Nanobody variants against a bacterial GYD domain-containing protein

The target was a bacterial GYD domain-containing protein, possibly a single domain of it. Its binding site was mostly helical, with hydrophobic side chains alongside polar and positively charged ones.

Target sequence: MAIYMFKGTYTQASIQAMVENPVDRTALISKACESFGGKLLNVFMAFGEDDVIVITELPDDVTAAAFSAQIAVAGTASRFSTTQLLSMGDWVEACKKAKAISSGYAAPS

Starting nanobody (VHH), 115 residues: QLQLVESGGGLVQAGGSMRLSCAASRNIALFEVGWHRQAPGKQRELVAKILGGSTDYADSVKGRFTISRDNTKNTVYLQMNSLKVEDTAVYYCAAEQVLSGQAYWGQGTQVTVSS

Structure prediction before any mutation:
């Protein structure tokens, strides 16, 4: 399982639909993540470059790419991106690996 | 955008069975898809809906109708068993995008249950 952030900008039609029928879609988005074998961690609407931020756990990169492709073909977003995130625990493990490689390079002159 | 085409409707005797199909013009993995029906002089009502492995049914059809989908064909099915005259209606397929709520409707297919 890995953490993936999906960010995007809704089309005008998508925003119009949400304004016309205001509903908290968290449960529906959660069910969609579960159908990909994953889990919704959080979802937010944003003020800025993007409109929505969805944070998930998904089994692997191929599954995350499939989720991304389904967002793209749905036509709800005019722009979106997918970013793999690292937990703080994963970051610690990355630092340990970097340290191990660095300590292997010690050559006194 | 998304187009939905219903098929499989027609005339059937009470107690019989019928299977409706809803073919989508593109992938529906991020859509909650459902069947609605409208009998003459009545309001449109939800019959069944599906998202992922989760299904939900109106009380009037539980145990008689089954909704399912084939992701490889972008198709959702409604298997209708033990049909009653009261099931006579135009049946509509509807899909709602999970992220935005944008909805798409088919043109409907007539189901007539005769005694």
């Amino acid at each position: 399982m890995a953490i993936y952030m999906f960010k995007g900008t809704y089309t005008q039609a998508s925003i119009q639909a949400m304004v016309e029928n205001p509903v908290d879609r968290t449960a529906l988005i959660s069910k969609a993540c579960e159908s990909f074998g994953g889990k919704l961690l959080n979802v937010f609407m944003a003020f800025g470059e993007d409109d929505v931020i969805v944070i998930t756990e998904l089994p692997d990169d191929v599954t995350a790419a499939a989720f991304s492709a389904q967002i793209a073909v749905a036509g709800t977003a005019s722009r979106f991106s997918t970013t793999q995130l690292l937990s703080m625990g994963d970051w610690v493990e990355a630092c340990k690996k970097a340290k191990a490689i660095s300590s292997g390079y010690a050559a006194p002159s | 955008q998304l187009q939905l085409v219903e098929s499989g409707g027609g005339l059937v005797q009470a107690g019989g069975s019928m299977r409706l199909s809803c073919a989508a013009s593109r992938n529906i993995a991020l859509f909650e898809v459902g069947w609605h029906r409208q009998a003459p002089g009545k309001q449109r009502e939800l019959v069944a809906k599906i998202l992922g492995g989760s299904t939900d049914y109106a009380d009037s059809v539980k145990g008689r109708f089954t909704i399912s989908r084939d992701n490889t064909k972008n198709t959702v099915y409604l298997q209708m068993n033990s049909l009653k005259v009261e099931d006579t209606a135009v049946y509509y397929c509807a899909a709602e995008q999970v992220l935005s709520g944008q909805a798409y409707w088919g043109q409907g297919t007539q189901v007539t249950v005769s005694s």

Numbering is sequential along each chain and follows no antibody scheme. Initially, the binder's CDR1 lay against target Phe36 and the helix bearing Gln70, CDR2 met target Leu28 and Lys31, and CDR3 reached target Tyr10, Ser14, Arg25 and Ile29. All structures and binding outcomes here were predicted by computer, and none was measured.

1. Leu99Phe changed a CDR3 leucine that touched target Tyr10, Ile29 and Ile71 and hydrogen-bonded to Tyr10 through its backbone. It appeared to leave predicted affinity higher, and the variant became the current lead. Phe99 still touched Tyr10 and Ile29, exchanged Ile71 for target Phe67 and lost the hydrogen bond. The larger ring probably filled this hydrophobic pocket better.

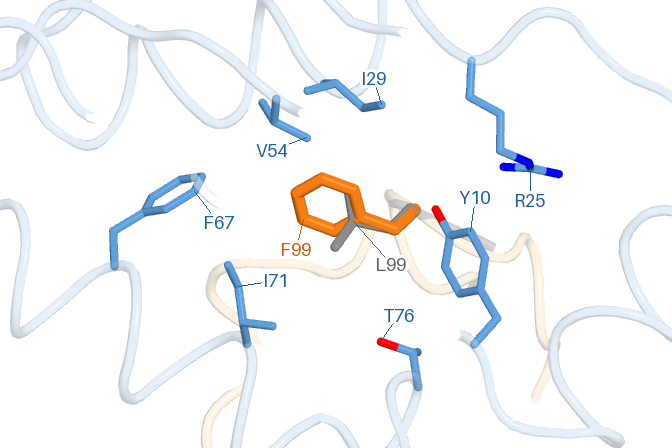
Leu99Phe, with the old side chain gray, the new one orange, and target residues including Tyr10, Ile29 and Phe67 blue. Here and below, any dashes link polar atoms that lie close in one sampled model; the description keeps to bonds found in a majority of the models.

2. Leu30Glu/Val98Tyr replaced a CDR1 leucine lying against target Phe67, Gln70 and Ile71, and a CDR3 valine against target Leu28, Ile29 and Ala32. Prediction placed the pair below the current lead. Tyr98 reached the leucine's former partners, Glu30 met target Gln70 and Ala74, and binder Arg26 and Asn27 lost their hydrogen bonds. Charge beside a hydrophobic patch, or crowding by tyrosine, may have unsettled CDR1.

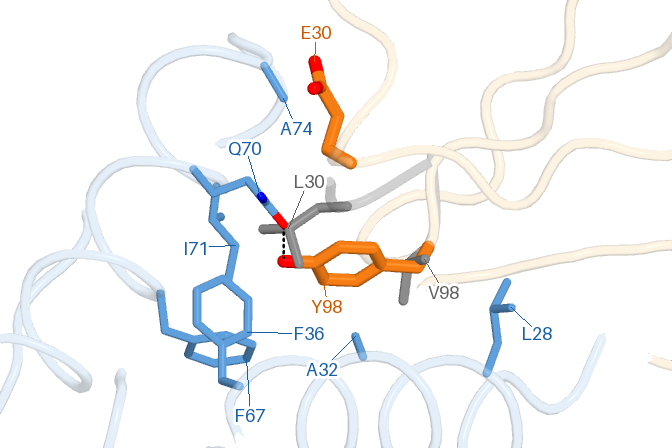
Leu30Glu/Val98Tyr with target Leu28, Phe67, Gln70 and Ile71.

3. Ala29Ile/Gln97Glu altered a CDR1 alanine touching target Phe36 and Gln70, and a CDR3 glutamine touching target Ala74 and Thr76. The variant probably bound better, as modelled, and both mutations were carried forward. Binder Ile29 kept the alanine's partners, while Glu97 retained Thr76 and made a backbone hydrogen bond to target Arg25. Either that bond or the extra nonpolar surface could have helped.

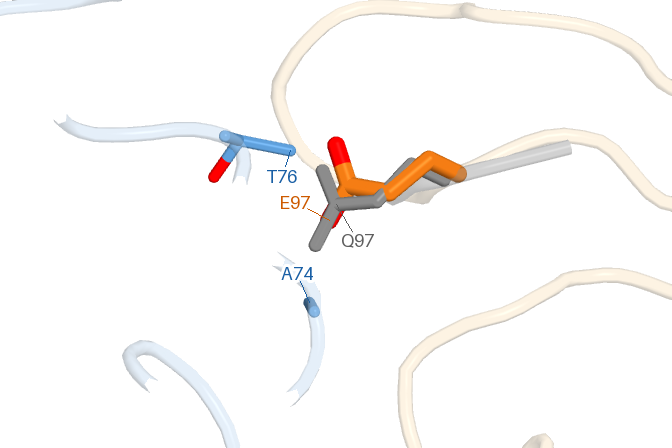
Gln97Glu beside target Ala74 and Thr76.

4. In Arg26Glu/Gly52Thr/Ser100Val/Gln102Glu, the CDR1 arginine had bonded to the backbone of target Val73, and the CDR2 glycine had grazed target Ser35. In CDR3, the serine had touched target Ser14, and the glutamine target Ala13, Ser14 and Ala17. Together, the mutations were a large setback for predicted binding. Thr52 and Val100 gained contacts, but the hydrogen bonds to Val73 and Ser14 disappeared, and binder Phe99 left target Tyr10. Those losses plausibly outweighed the gains.

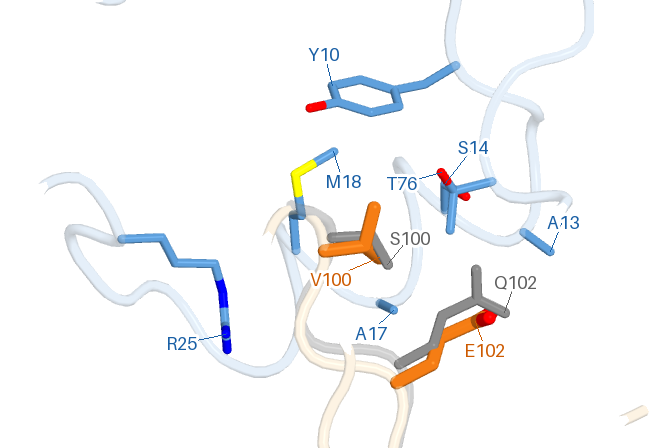
Ser100Val/Gln102Glu among target Tyr10, Ala13, Ser14 and Ala17.

5. Ser100Met lengthened the small CDR3 residue resting on target Ser14. The variant was predicted to be a far worse binder than the current lead. Met100 added target Tyr10 and Met18 as partners, while binder Gln102 lost target Ala13. Despite the added contacts, the position seemed to suit a small polar side chain.

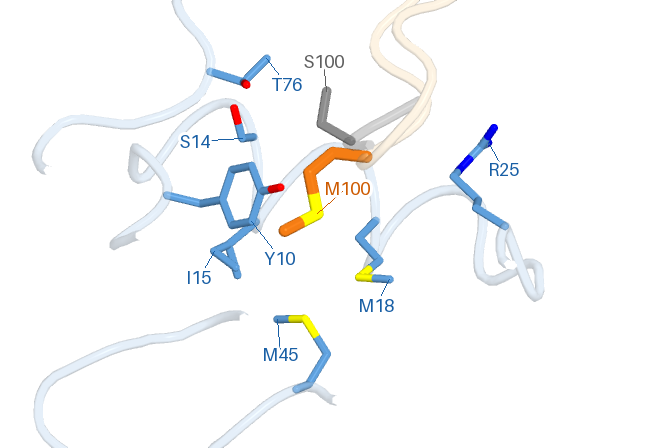
Ser100Met with target Tyr10, Ser14 and Met18.

6. Ile29Phe/Glu97Tyr put aromatic rings in place of the isoleucine against target Phe36 and Gln70, and the glutamate contacting target Arg25 and Thr76. Computed affinity came out much lower. Phe29 found no new partners, and Tyr97 gained target Ala74 but lost the backbone bond to Arg25. Excess bulk, or the removal of a negative charge near that arginine, may have been responsible.

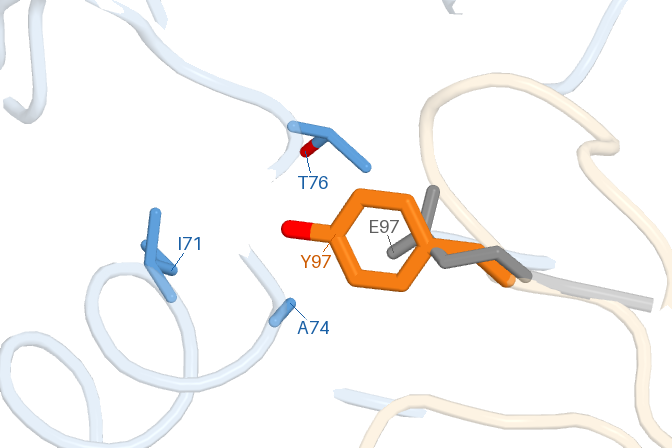
Glu97Tyr near target Ile71, Ala74 and Thr76.

7. Arg26Met/Ile28Thr/Ile29Val/Phe31Tyr reworked CDR1, where Arg26 bonded to the backbone of target Val73, Ile29 touched target Phe36 and Gln70, and the other two had no lasting contact. Modelling placed it above the current lead, which it replaced. Val29 kept the same partners, Met26 and Tyr31 only brushed target Val73 and Ala74, and Thr28 stayed clear. Binder Phe99 regained target Phe67, lost in variant 3, but CDR1 gave up hydrogen bonds, so the contacts did not readily explain the gain.

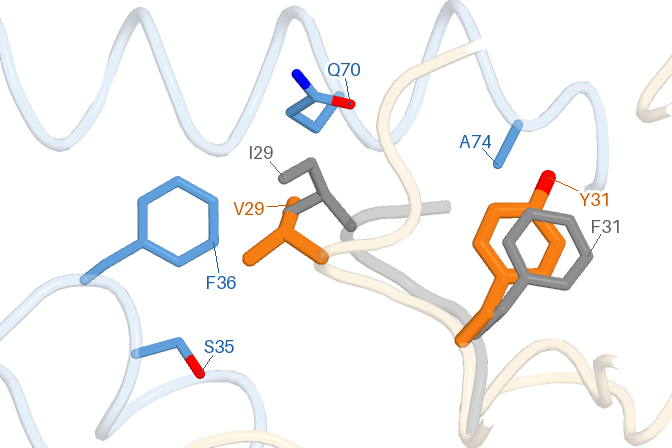
Ile29Val/Phe31Tyr with target Ser35, Phe36, Gln70 and Ala74.

8. Val29Ile/Ser100Met enlarged the valine beside target Phe36 and Gln70 and the serine beside target Ser14. By prediction, the variant bound far worse. Binder Ile29 kept the valine's contacts, whereas Met100 left Ser14 for target Tyr10, which binder Phe99 no longer touched. Given variant 5, methionine was the likelier cause, perhaps by intruding on its neighbour.

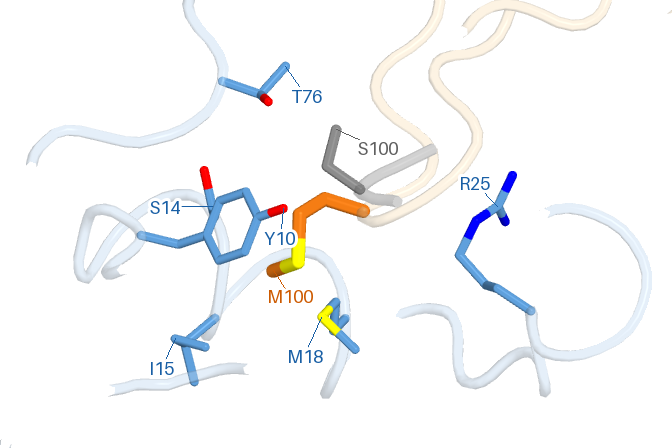
Ser100Met amid target Tyr10, Ser14, Met18 and Arg25.

9. Leu30Ile/Tyr31Phe/Val98Leu/Gly101Ser spanned CDR1 and CDR3. On the target, the leucine had touched Gln70 and Ile71 and the valine Leu28, while the tyrosine had skimmed Ala74 and the glycine Ala17 and Arg25. Introduced together, they were a major setback for modelled binding. Yet contacts grew: Leu98 added target Ile29 and Ala32, and Ser101 hydrogen-bonded to target Arg25 and the Asn21 backbone. This left the result unexplained, though replacing a flexible glycine might have strained the loop.

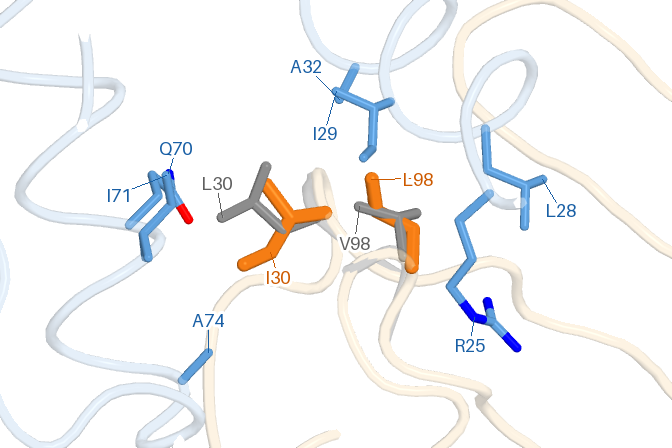
Leu30Ile/Val98Leu with target Leu28, Ile29, Gln70 and Ile71.

10. Leu51Asp/Val98Ile changed a CDR2 leucine lying on target Leu28 and Lys31, and the valine that shared Leu28. The result was a much poorer predicted binder than the current lead. Asp51 kept only Leu28 and formed no salt bridge with Lys31. Ile98 added target Ile29, while binder Phe99 lost target Phe67. A short carboxylate probably covered this nonpolar surface poorly, although its effect was not isolated.

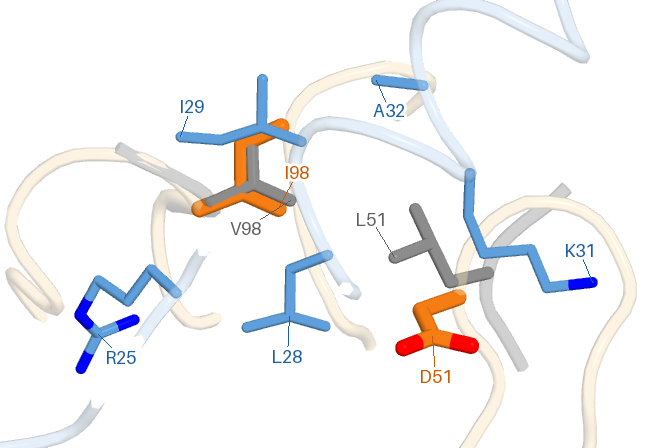
Leu51Asp/Val98Ile beside target Leu28, Ile29 and Lys31.

11. Val29Ile alone extended the CDR1 side chain touching target Phe36 and Gln70. It seemed to leave predicted affinity about where it was, and valine stayed. The isoleucine also reached target Ser35, apparently to little effect, which further implicated methionine in variant 8.

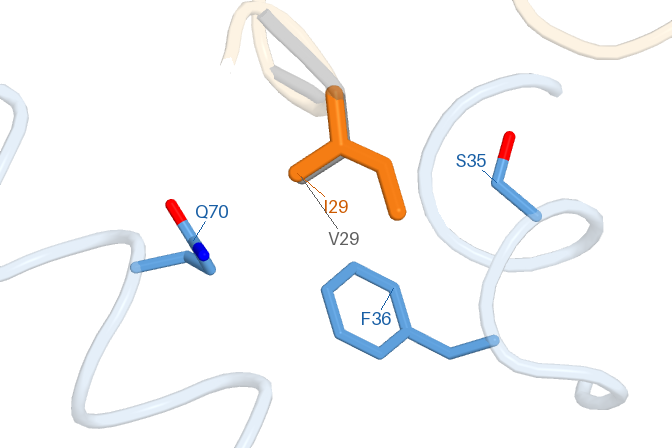
Val29Ile against target Ser35, Phe36 and Gln70.

12. Leu30Ile moved the branch point of the CDR1 side chain against target Gln70 and Ile71. The calculation put it roughly level with the current lead, which was retained. Ile30 kept both partners and added target Phe36 and Phe67. Either hydrophobic isomer seemed adequate for this patch.

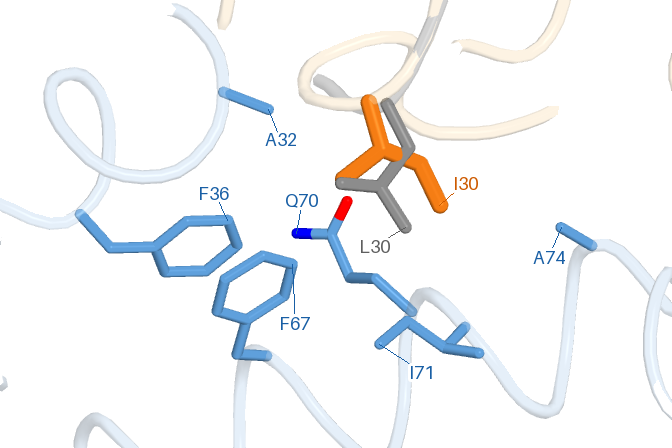
Leu30Ile among target Phe36, Phe67, Gln70 and Ile71.

13. Ser54Tyr/Phe99Arg replaced a CDR2 serine hydrogen-bonded to target Lys31 and the ring seated among target Tyr10, Ile29 and Phe67. The variant was expected to bind far worse. It could not be placed reliably on the target, so its contacts were unknown. Burying arginine's charge in a hydrophobic pocket would likely be costly, though the tyrosine may also have contributed.

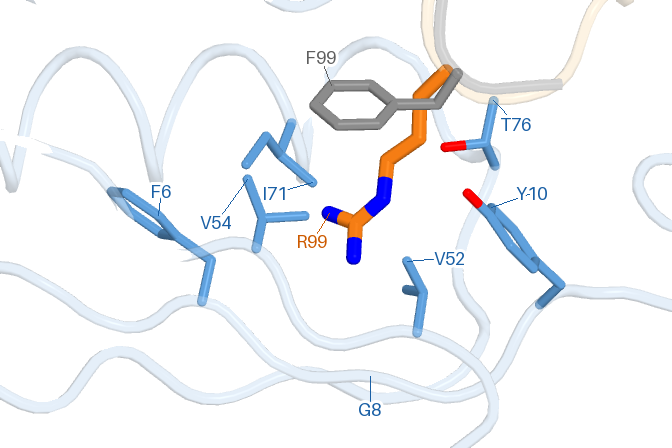
Phe99Arg, overlaid on the earlier design's pose, with target Tyr10, Val54 and Ile71.

14. Tyr31Leu/Ser100Ala changed the tyrosine that brushed target Ala74 and the serine on target Ser14. In this binder, the pair was a setback for predicted binding. Leu31 made no stable contact, while Ala100 touched Ser14 and target Met18. Smallness alone may not have sufficed at position 100, but losing the ring at 31 was another possible cause.

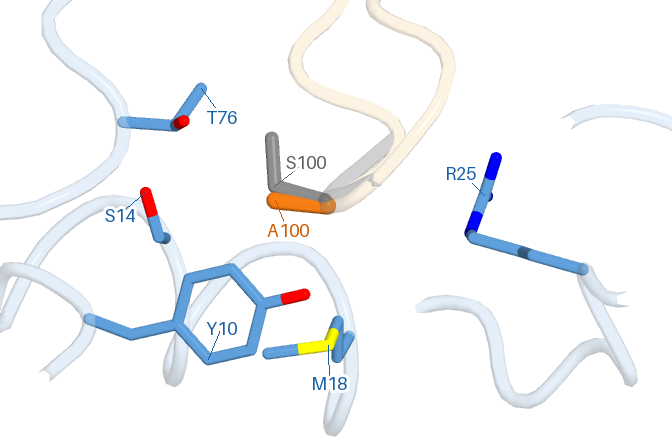
Ser100Ala near target Tyr10, Ser14 and Met18.

15. Asn27Ser/Phe99Ser shortened a CDR1 asparagine touching target Gln70 and the phenylalanine touching target Tyr10, Ile29 and Phe67. As modelled, this was a worse binder than the current lead. Ser27 hydrogen-bonded to Gln70 and Ser99 to Tyr10, but the Phe67 contact vanished. The new bonds probably could not make up for an underfilled pocket.

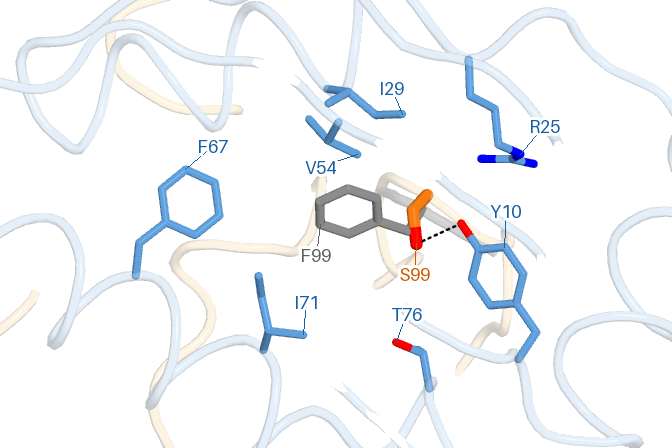
Phe99Ser with target Tyr10, Ile29 and Phe67.

16. Glu32Phe replaced a CDR1 glutamate in marginal contact with target Leu28. It appeared to leave computed affinity far lower. Phe32 settled against Leu28, and binder Asn27 switched from packing against target Gln70 to hydrogen bonding with it. These shifts did not explain the drop; the glutamate may have supported loop shape or complemented nearby positive charge.

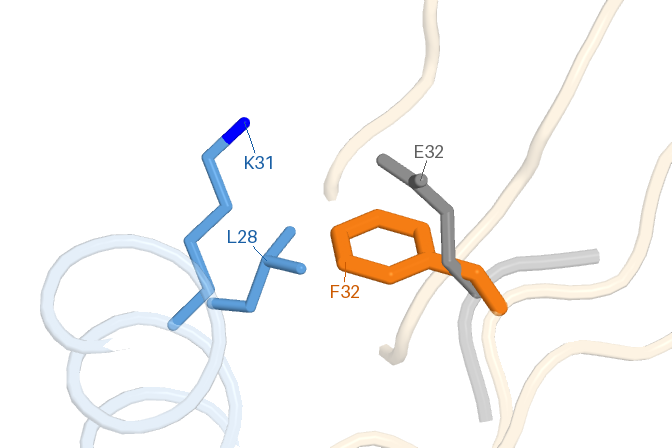
Glu32Phe beside target Leu28 and Lys31.

17. Val98Ala/Phe99Leu trimmed the CDR3 valine on target Leu28 and the phenylalanine on target Tyr10, Ile29 and Phe67. Prediction ranked it far below the current lead. Ala98 still reached Leu28, but Leu99 made only a backbone hydrogen bond to Tyr10. Lost hydrophobic packing was the likely reason, consistent with variant 1.

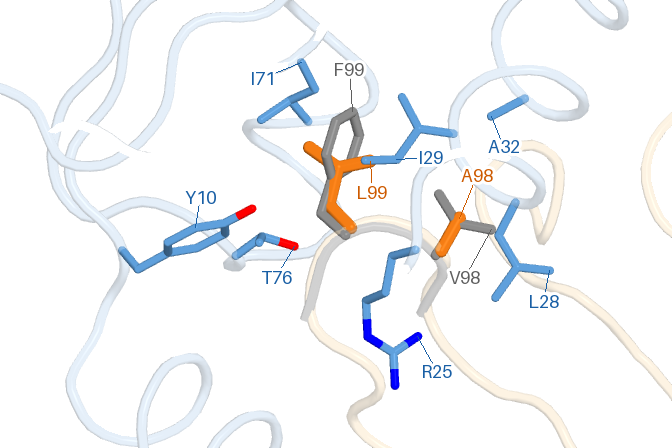
Val98Ala/Phe99Leu with target Tyr10, Leu28 and Ile29.

The best design overall was variant 7, which differed from the start by Arg26Met/Ile28Thr/Ala29Val/Phe31Tyr/Gln97Glu/Leu99Phe. It was predicted to bind far better than the starting nanobody, with a confidently modelled interface.

Final sequence: QLQLVESGGGLVQAGGSMRLSCAASMNTVLYEVGWHRQAPGKQRELVAKILGGSTDYADSVKGRFTISRDNTKNTVYLQMNSLKVEDTAVYYCAAEEVFSGQAYWGQGTQVTVSS

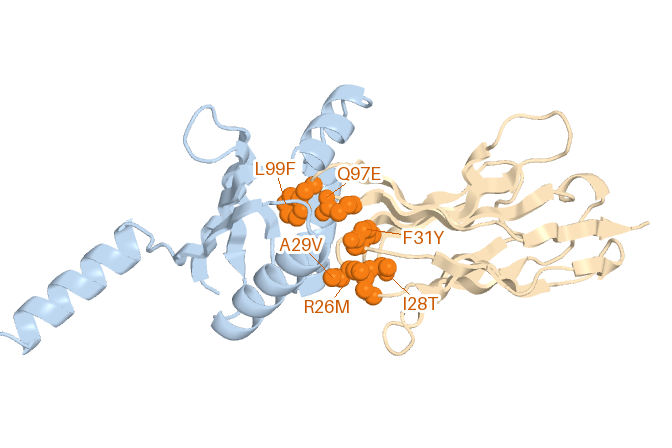
The whole final complex, with the target pale blue, the binder pale orange and side chains that differ from the start as orange spheres.

Against this target, the predictions favored a hydrophobic core in CDR3, with Phe99 against target Tyr10, Ile29 and Phe67, and Val98 on target Leu28. Phe99 was the only improvement traced to a single mutation. In CDR1, medium aliphatic side chains suited the surface around target Phe36, Gln70 and Ile71: valine or isoleucine at binder position 29, and leucine or isoleucine at 30. In CDR2, Leu51 covered target Leu28 and Lys31.

Polar residues completed the favored interface. Binder Glu96 formed a salt bridge with target Arg25, Glu97 lay on target Thr76, Ser54 bonded to target Lys31, and Ser100 and Gln102 met target Ser14.

The clearest things to avoid were methionine at binder position 100 and phenylalanine at 32, each of which sharply lowered predicted binding alone. Combined mutations also argued, less directly, against charge at 30, 51 or 99, a smaller residue at 99, and replacing Val98 or Ser100. Extra contacts often accompanied poorer predictions, so a side chain's size and polarity seemed to matter more than how much of the target it touched.